Mutating a minibinder against RaiA

The target is the bacterial ribosome-associated translation inhibitor RaiA.

Target sequence: MSMRLTGRRIEISPQLKDYIDRKMAKLDRYSVHIVDSELILYYENHFAWAEGILHLKNDKITTRVKAESLRKAVHDLTDKLVRQMERFEGRHRSKIKSRRTPGPGREETAI

Starting binder sequence: MSEAEELRAILRKLRRARSPEDLEEVAGMLLAQGVLSAAQNSDHIRRLGQQDARIFREVRRELHRAIMRRLAQ

A model of the two together, with the target as the first chain:
Amino acid sequence: MSMRLTGRRIEISPQLKDYIDRKMAKLDRYSVHIVDSELILYYENHFAWAEGILHLKNDKITTRVKAESLRKAVHDLTDKLVRQMERFEGRHRSKIKSRRTPGPGREETAI
Amino acid sequence: MSEAEELRAILRKLRRARSPEDLEEVAGMLLAQGVLSAAQNSDHIRRLGQQDARIFREVRRELHRAIMRRLAQ
């Protein structure tokens, strides 16, 4: 998966880059949906910030987190992006299923 | 928040630092505050990459001095 990594007024050490690559690999299972991604890191008000942008074919997922360190921010951001991709897949599965083929009955009791 | 309040928060992070990664965080925050130059920050990162206990103590001392000098202004 292709990722653009930007540090605003920071230098991203090789160790930090390696950490980021390992964490962002959790998104590889969603790579069929992801055209490209951006990760923006910076410090503001003695906090670390990480912004993530996932560009999908017809959609965009954007999120931002604040943490005590860049590593924690990347960890939290990655987890949040995974959850958002899970929701994206669920919404698109549900939208496709709105033209429902007759199926097992129990799943339709809530309608 | 004033520069002095931000520097004191960063000083607290420095006092809690236990690893080269912790010192890199502090140096990056000081760069963002304008306390360190990009060249100074890059030098700290390079030295800390050596994973040497003596270097850790030297960088911590240098970061502490940089904070204190700015607070005295």

All structures and binding outcomes here are computational predictions, and none has been measured.

The first design combines K13E and R16F in the binder's first helix, where Lys13 rests against the target's His46 and Arg16 grazes its Glu68. It ranks far lower than the starting binder and has no reliable predicted placement on the target. Removing positive charges near an acidic residue may be responsible, though either mutation could dominate.

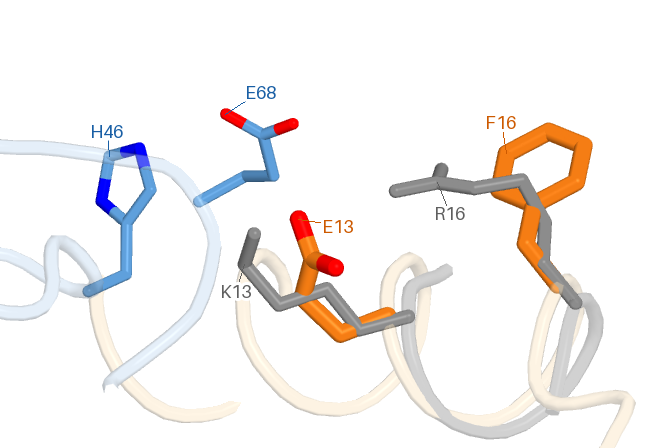
K13E and R16F near the target's His46 and Glu68, with old side chains gray, new ones orange and target residues blue. In every panel, a dashed line is a polar contact in that particular model; the text goes by what most predictions agree on, which may be fewer bonds.

Again from the starting binder come E6Q and S42K. Glu6 lies against the target's Asn45 and hydrogen-bonds to His46, including its backbone, while Ser42 hydrogen-bonds to the target's Glu11. Computed binding goes down. Gln6 loses the backbone bond and Lys42 only brushes Glu11, so either loss might contribute.

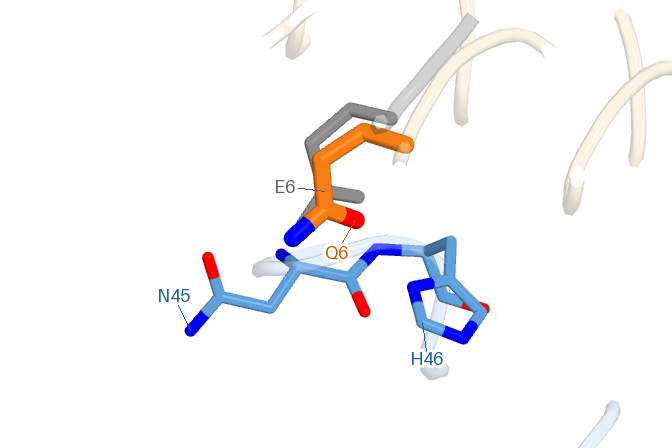
E6Q beside the target's Asn45 and His46.

E6V replaces that same glutamate, the partner of the target's Asn45 and His46, with a small hydrophobic residue. This design ranks far higher and becomes the best design so far. Val6 keeps the Asn45 contact without bonding to His46. Elsewhere, the binder's Ile10 settles against His46, while Lys13 hydrogen-bonds to the backbone of the target's Glu68 and the backbone of Ala32 to the target's Arg9. A compact, uncharged side chain probably lets the helix seat better, outweighing the lost hydrogen bonds.

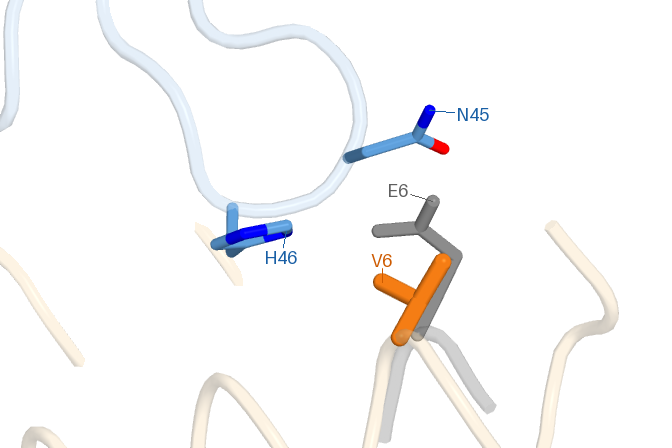
E6V with the target's Asn45 and His46.

With Val6 carried forward, E25Y alters the second helix. Glu25 sits against the target's Tyr43, Ser69 and Leu70, hydrogen-bonding to Tyr43 and the Leu70 backbone. The mutation is predicted to destabilize the complex greatly, and no dependable binding arrangement emerges. A bulky ring is probably a poor substitute for a carboxylate accepting hydrogen bonds in this spot.

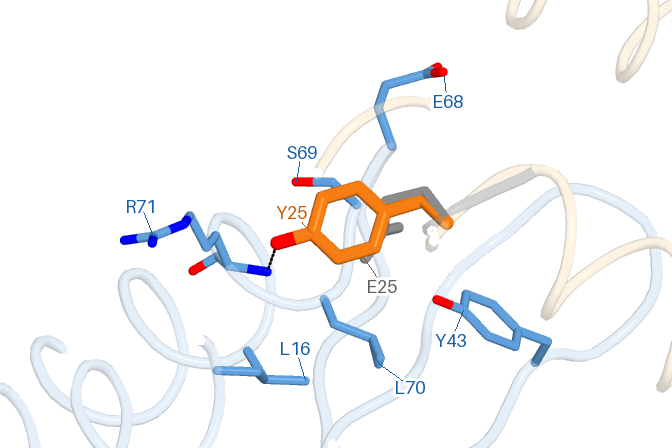
E25Y among the target's Tyr43, Glu68, Ser69, Leu70 and Arg71.

In the third helix, I45R replaces an isoleucine lying against the target's Glu11 and Ser13. The ranking is about the same, and Ile45 stays. Arg45 forms a salt bridge with Glu11 and hydrogen-bonds to its backbone, but the Ser13 contact goes, as do the binder's Glu24 bond to Ser13 and Ala32 bond to Arg9. The gains and losses may cancel.

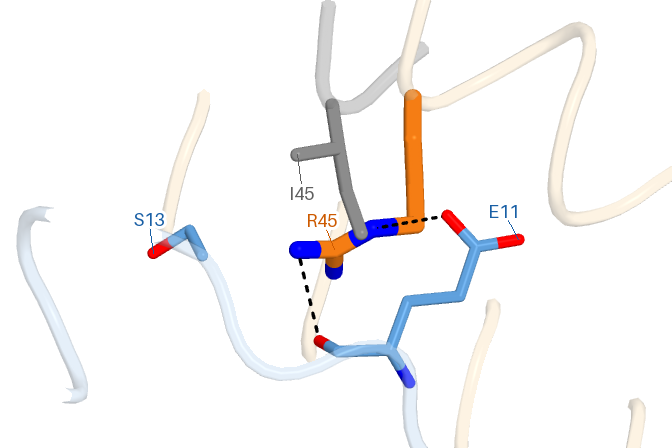
I45R next to the target's Glu11 and Ser13.

The next design pairs E25L with M29G. Glu25 bonds to the target's Tyr43 and Leu70 backbone, and Met29 leans on its Tyr43 and His46. Computed binding falls sharply, leaving the binder's placement uncertain. Leucine's side chain cannot hydrogen-bond, and glycine both removes packing and tends to weaken helices, so either could be the cause.

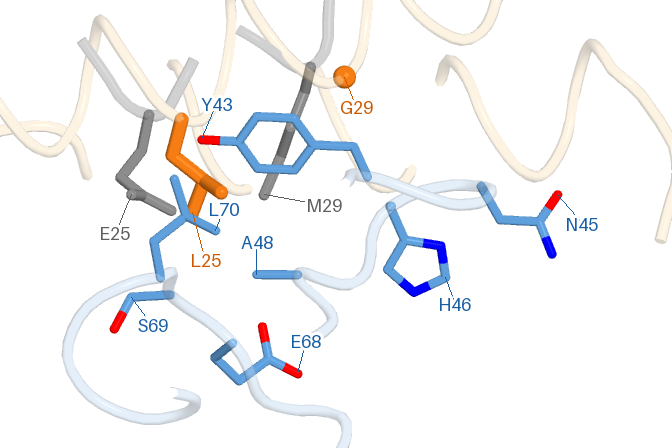
E25L and M29G near the target's Tyr43, His46, Ser69 and Leu70.

E25D shortens the acid that bonds to the target's Tyr43 and Leu70, and L31R replaces a leucine just within reach of its Arg9 and Ile10. The pair is predicted to stabilize the complex, making this the best design so far. Asp25 preserves the hydrogen bonds, and Arg31 lies along Arg9. The binder's Glu24 trades its bond to Ser13 for a salt bridge with the target's Arg71, and Met29 reaches the target's Phe47. The shorter acid may draw the helix closer, but the credit cannot be divided between the mutations.

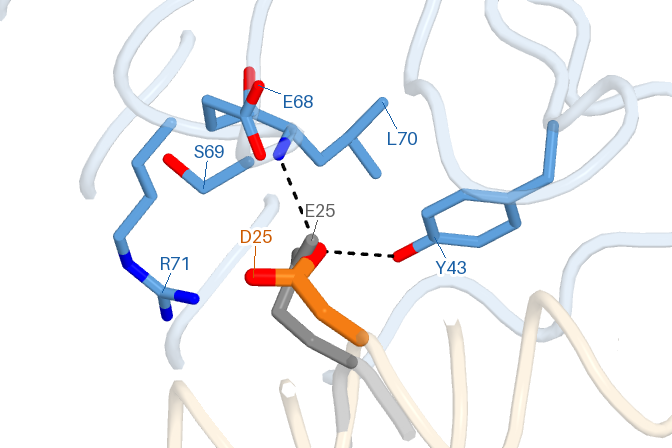
E25D with the target's Tyr43, Ser69, Leu70 and Arg71.

The binder now carries Val6, Asp25 and Arg31. D25F puts an aromatic ring in place of the aspartate bonded to the target's Tyr43 and Leu70 backbone. The design ranks much lower. Phe25 touches only Ser69, and the neighboring contacts with Arg71 through Glu24 and with Phe47 through Met29 disappear. Hydrophobic bulk apparently cannot replace the polar bonds.

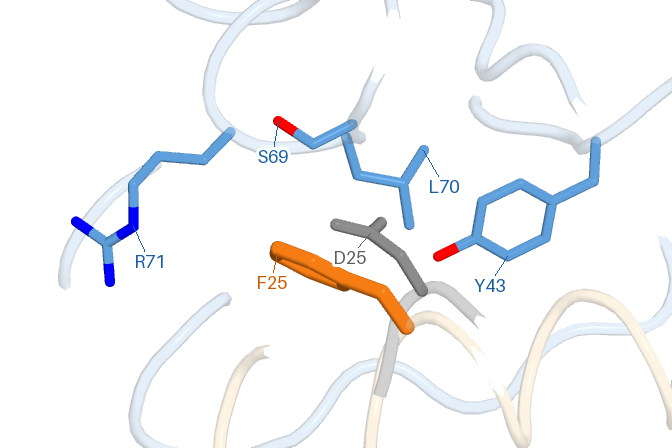
D25F beside the target's Tyr43, Ser69, Leu70 and Arg71.

I45V trims the isoleucine that meets the target's Glu11 and Ser13. Computed binding is essentially unchanged, and the mutation is not kept. Val45 makes the same contacts, suggesting that the extra methyl group adds little.

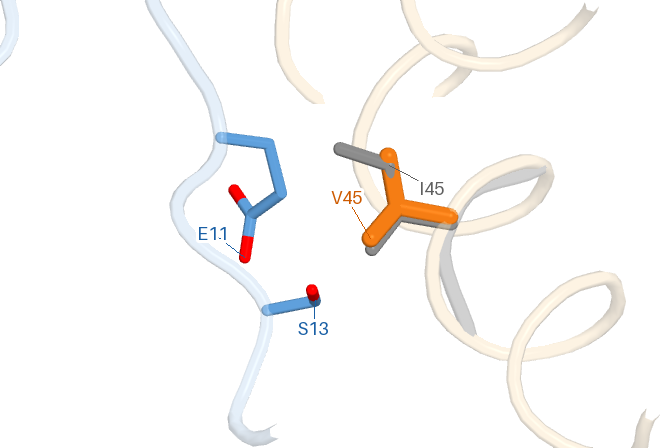
I45V against the target's Glu11 and Ser13.

V6D and D25N come together, changing the valine against the target's Asn45 and the aspartate bonded to its Tyr43 and Leu70. They are predicted to destabilize the complex substantially. Asn25 retains the hydrogen bonds and Asp6 adds one to His46, yet the binder's Lys13 loses its bond to Glu68 and Glu24 its bridge to Arg71. Charge may matter in both places: neutral asparagine should accept hydrogen bonds less strongly, and position 6 is acidic again. Their separate effects are unresolved.

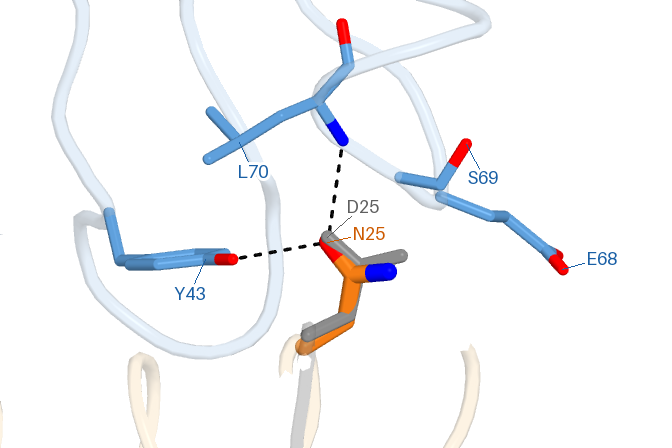
D25N among the target's Tyr43, Glu68, Ser69 and Leu70.

I45L moves the branch point of the side chain touching the target's Glu11 and Ser13. This design ranks about level with the best design so far and is set aside. Leu45 contacts only Glu11, so touching Ser13 seems dispensable.

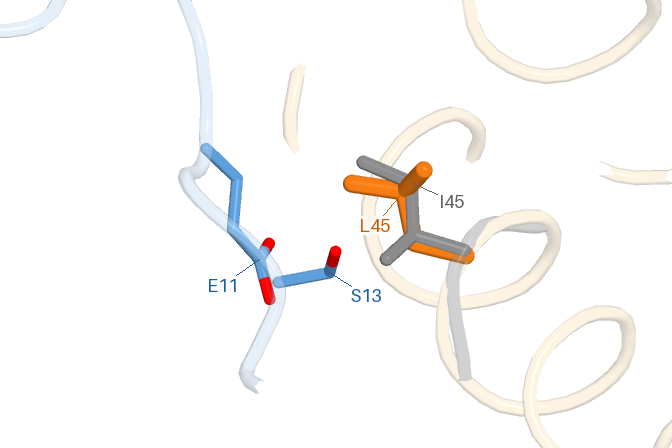
I45L near the target's Glu11 and Ser13.

A32S adds a hydroxyl to an alanine that rests on the target's Tyr43 and bonds through its backbone to Arg9. Predicted stability hardly moves, and Ala32 remains. Ser32 still meets Tyr43 and bonds to that residue's backbone instead of Arg9, apparently an even exchange.

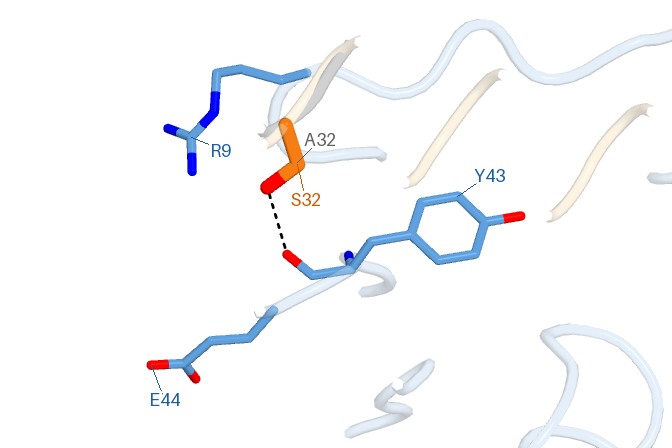
A32S with the target's Arg9, Tyr43 and Glu44.

M1L changes the terminal methionine lying on the target's His46, while D25Y replaces the aspartate bonded to its Tyr43 and Leu70. Computed binding drops steeply. Leu1 only skims Asn45 and His46, and Tyr25 keeps just the Ser69 contact. Earlier aromatic substitutions make position 25 the likelier cause, although M1L is not tested alone.

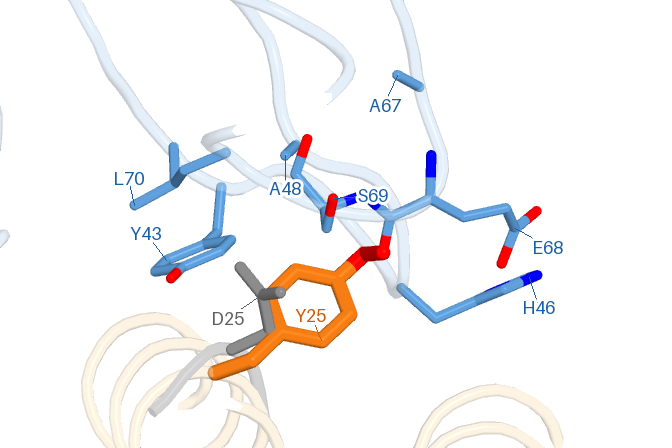
D25Y near the target's Tyr43, Glu68, Ser69 and Leu70.

A32Q lengthens the residue that contacts the target's Tyr43 and Arg9. The ranking shows no real change, so alanine stays. Gln32 keeps the Tyr43 contact without the Arg9 bond, suggesting that there is room here and that this bond is optional.

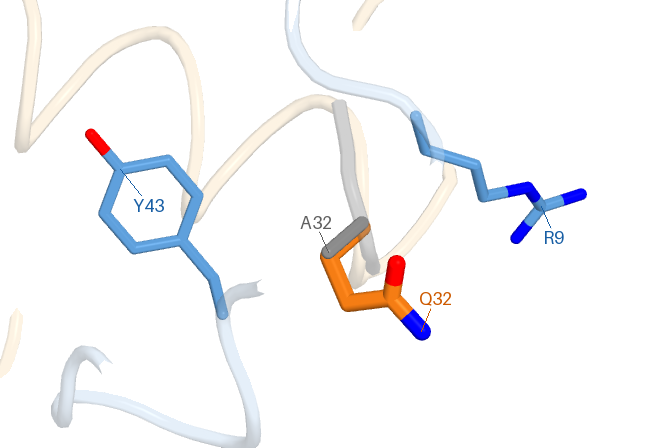
A32Q beside the target's Arg9 and Tyr43.

A32Q then appears with D25I, so both the alanine on the target's Tyr43 and the aspartate bonded to Tyr43 and Leu70 change. This design ranks far lower, and its position on the target cannot be predicted with confidence. Because A32Q alone is neutral, the likely cause is Ile25, whose side chain cannot form aspartate's hydrogen bonds.

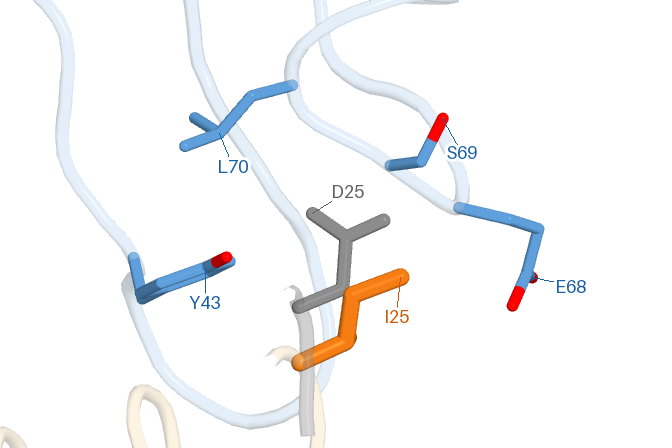
D25I among the target's Tyr43, Glu68, Ser69 and Leu70.

D25S shrinks the partner of the target's Tyr43 and Leu70, and G49L enlarges a third-helix glycine that only just reaches its Gln15. A large destabilization is predicted. Ser25 makes only faint contact with Tyr43, Glu68 and Ser69, and Leu49 finds no lasting partner. Serine is probably too short to stand in for the carboxylate, though Leu49 may share the blame.

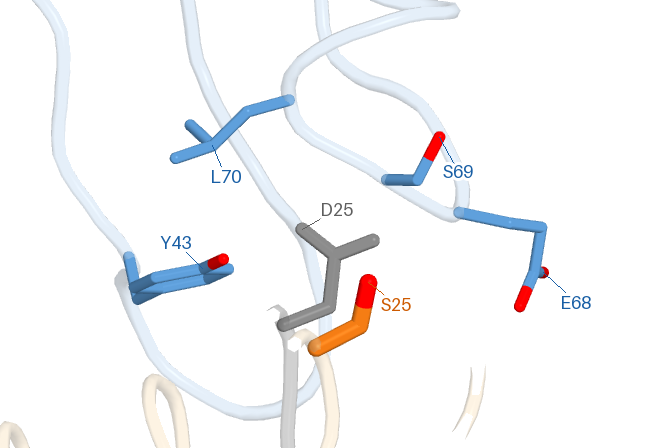
D25S with the target's Tyr43, Glu68, Ser69 and Leu70.

I45V returns with G49A, changing the isoleucine against the target's Glu11 and Ser13 and the glycine near its Gln15. Computed binding stays about the same, and neither is adopted. Val45 holds the old contacts and Ala49 still only grazes Gln15, so this edge of the interface seems to tolerate small changes.

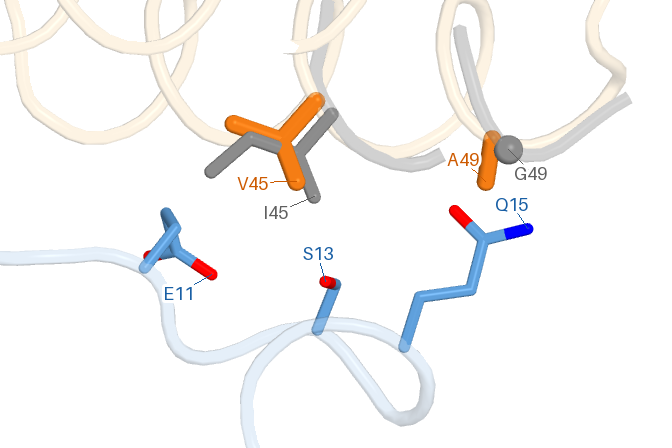
I45V and G49A near the target's Glu11, Ser13 and Gln15.

I10Y and G28W introduce aromatic rings where the binder's Ile10 meets the target's His46 and Gly28 lightly touches its Tyr43. The design falls far down the ranking. Tyr10 stays on His46, and Trp28 spreads over the target's Ile10, Glu11 and Tyr43, but the binder's Val6, Arg31 and Ile45 lose contacts with Asn45, Arg9 and Ser13, respectively. One or both rings may wedge the surfaces apart.

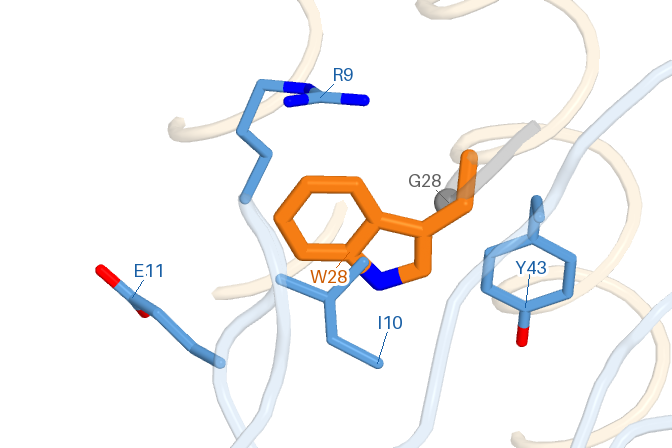
G28W against the target's Arg9, Ile10, Glu11 and Tyr43.

V6T and R31K swap similar side chains into the positions against the target's Asn45 and Arg9, respectively. Predicted stability is much the same, and neither is kept. Thr6 maintains the Asn45 contact, and Lys31 hydrogen-bonds to the Arg9 backbone. Threonine shares valine's branched shape and lysine shares arginine's length and charge, which probably explains the tolerance.

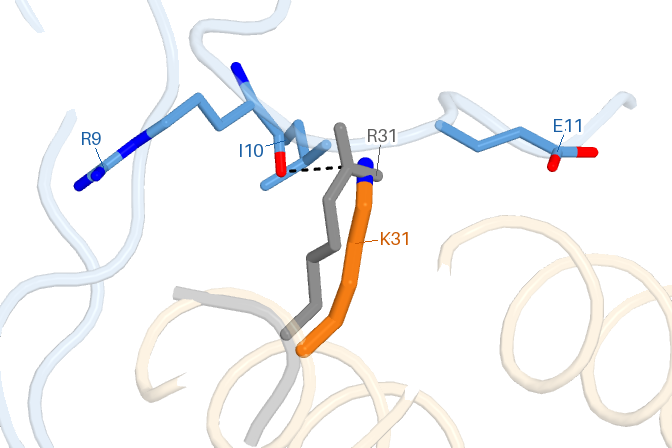
R31K beside the target's Arg9, Ile10 and Glu11.

The best design overall carries E6V, E25D and L31R. It ranks far higher than the starting binder, and its interface is predicted with confidence.

Final binder sequence: MSEAEVLRAILRKLRRARSPEDLEDVAGMLRAQGVLSAAQNSDHIRRLGQQDARIFREVRRELHRAIMRRLAQ

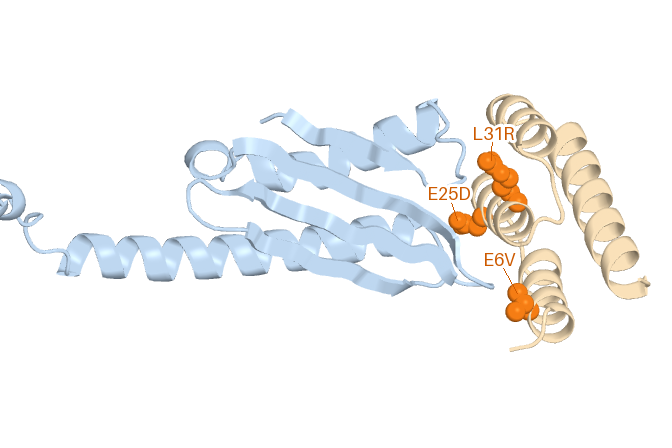
The final complex, with the target pale blue, the binder pale orange and side chains that differ from the start as orange spheres.

Above all, the predictions favor an acid at binder position 25, accepting hydrogen bonds from the target's Tyr43 and Leu70 backbone. Glutamate serves, and aspartate is in the best design. Every design with another residue there ranks far lower, although only tyrosine and phenylalanine are tested alone. At position 6, against the target's Asn45, they favor a small, uncharged, branched residue such as valine, or possibly threonine, over glutamate.

Around these positions, the modelled interface uses the binder's Met1, Ala9, Ile10, Lys13 and Met29 to surround the target's His46, with Met29 also covering Tyr43 and Phe47. The binder's Lys13 and Glu24 form salt bridges with the target's Glu68 and Arg71, and a long basic residue at position 31 suits the site by the target's Arg9. Binder positions 32 and 45 accept varied side chains without predicted gain. Evidence from paired mutations also argues against removing the positive charges at binder positions 13 and 16, putting glycine at 29, or crowding 10 and 28 with large rings.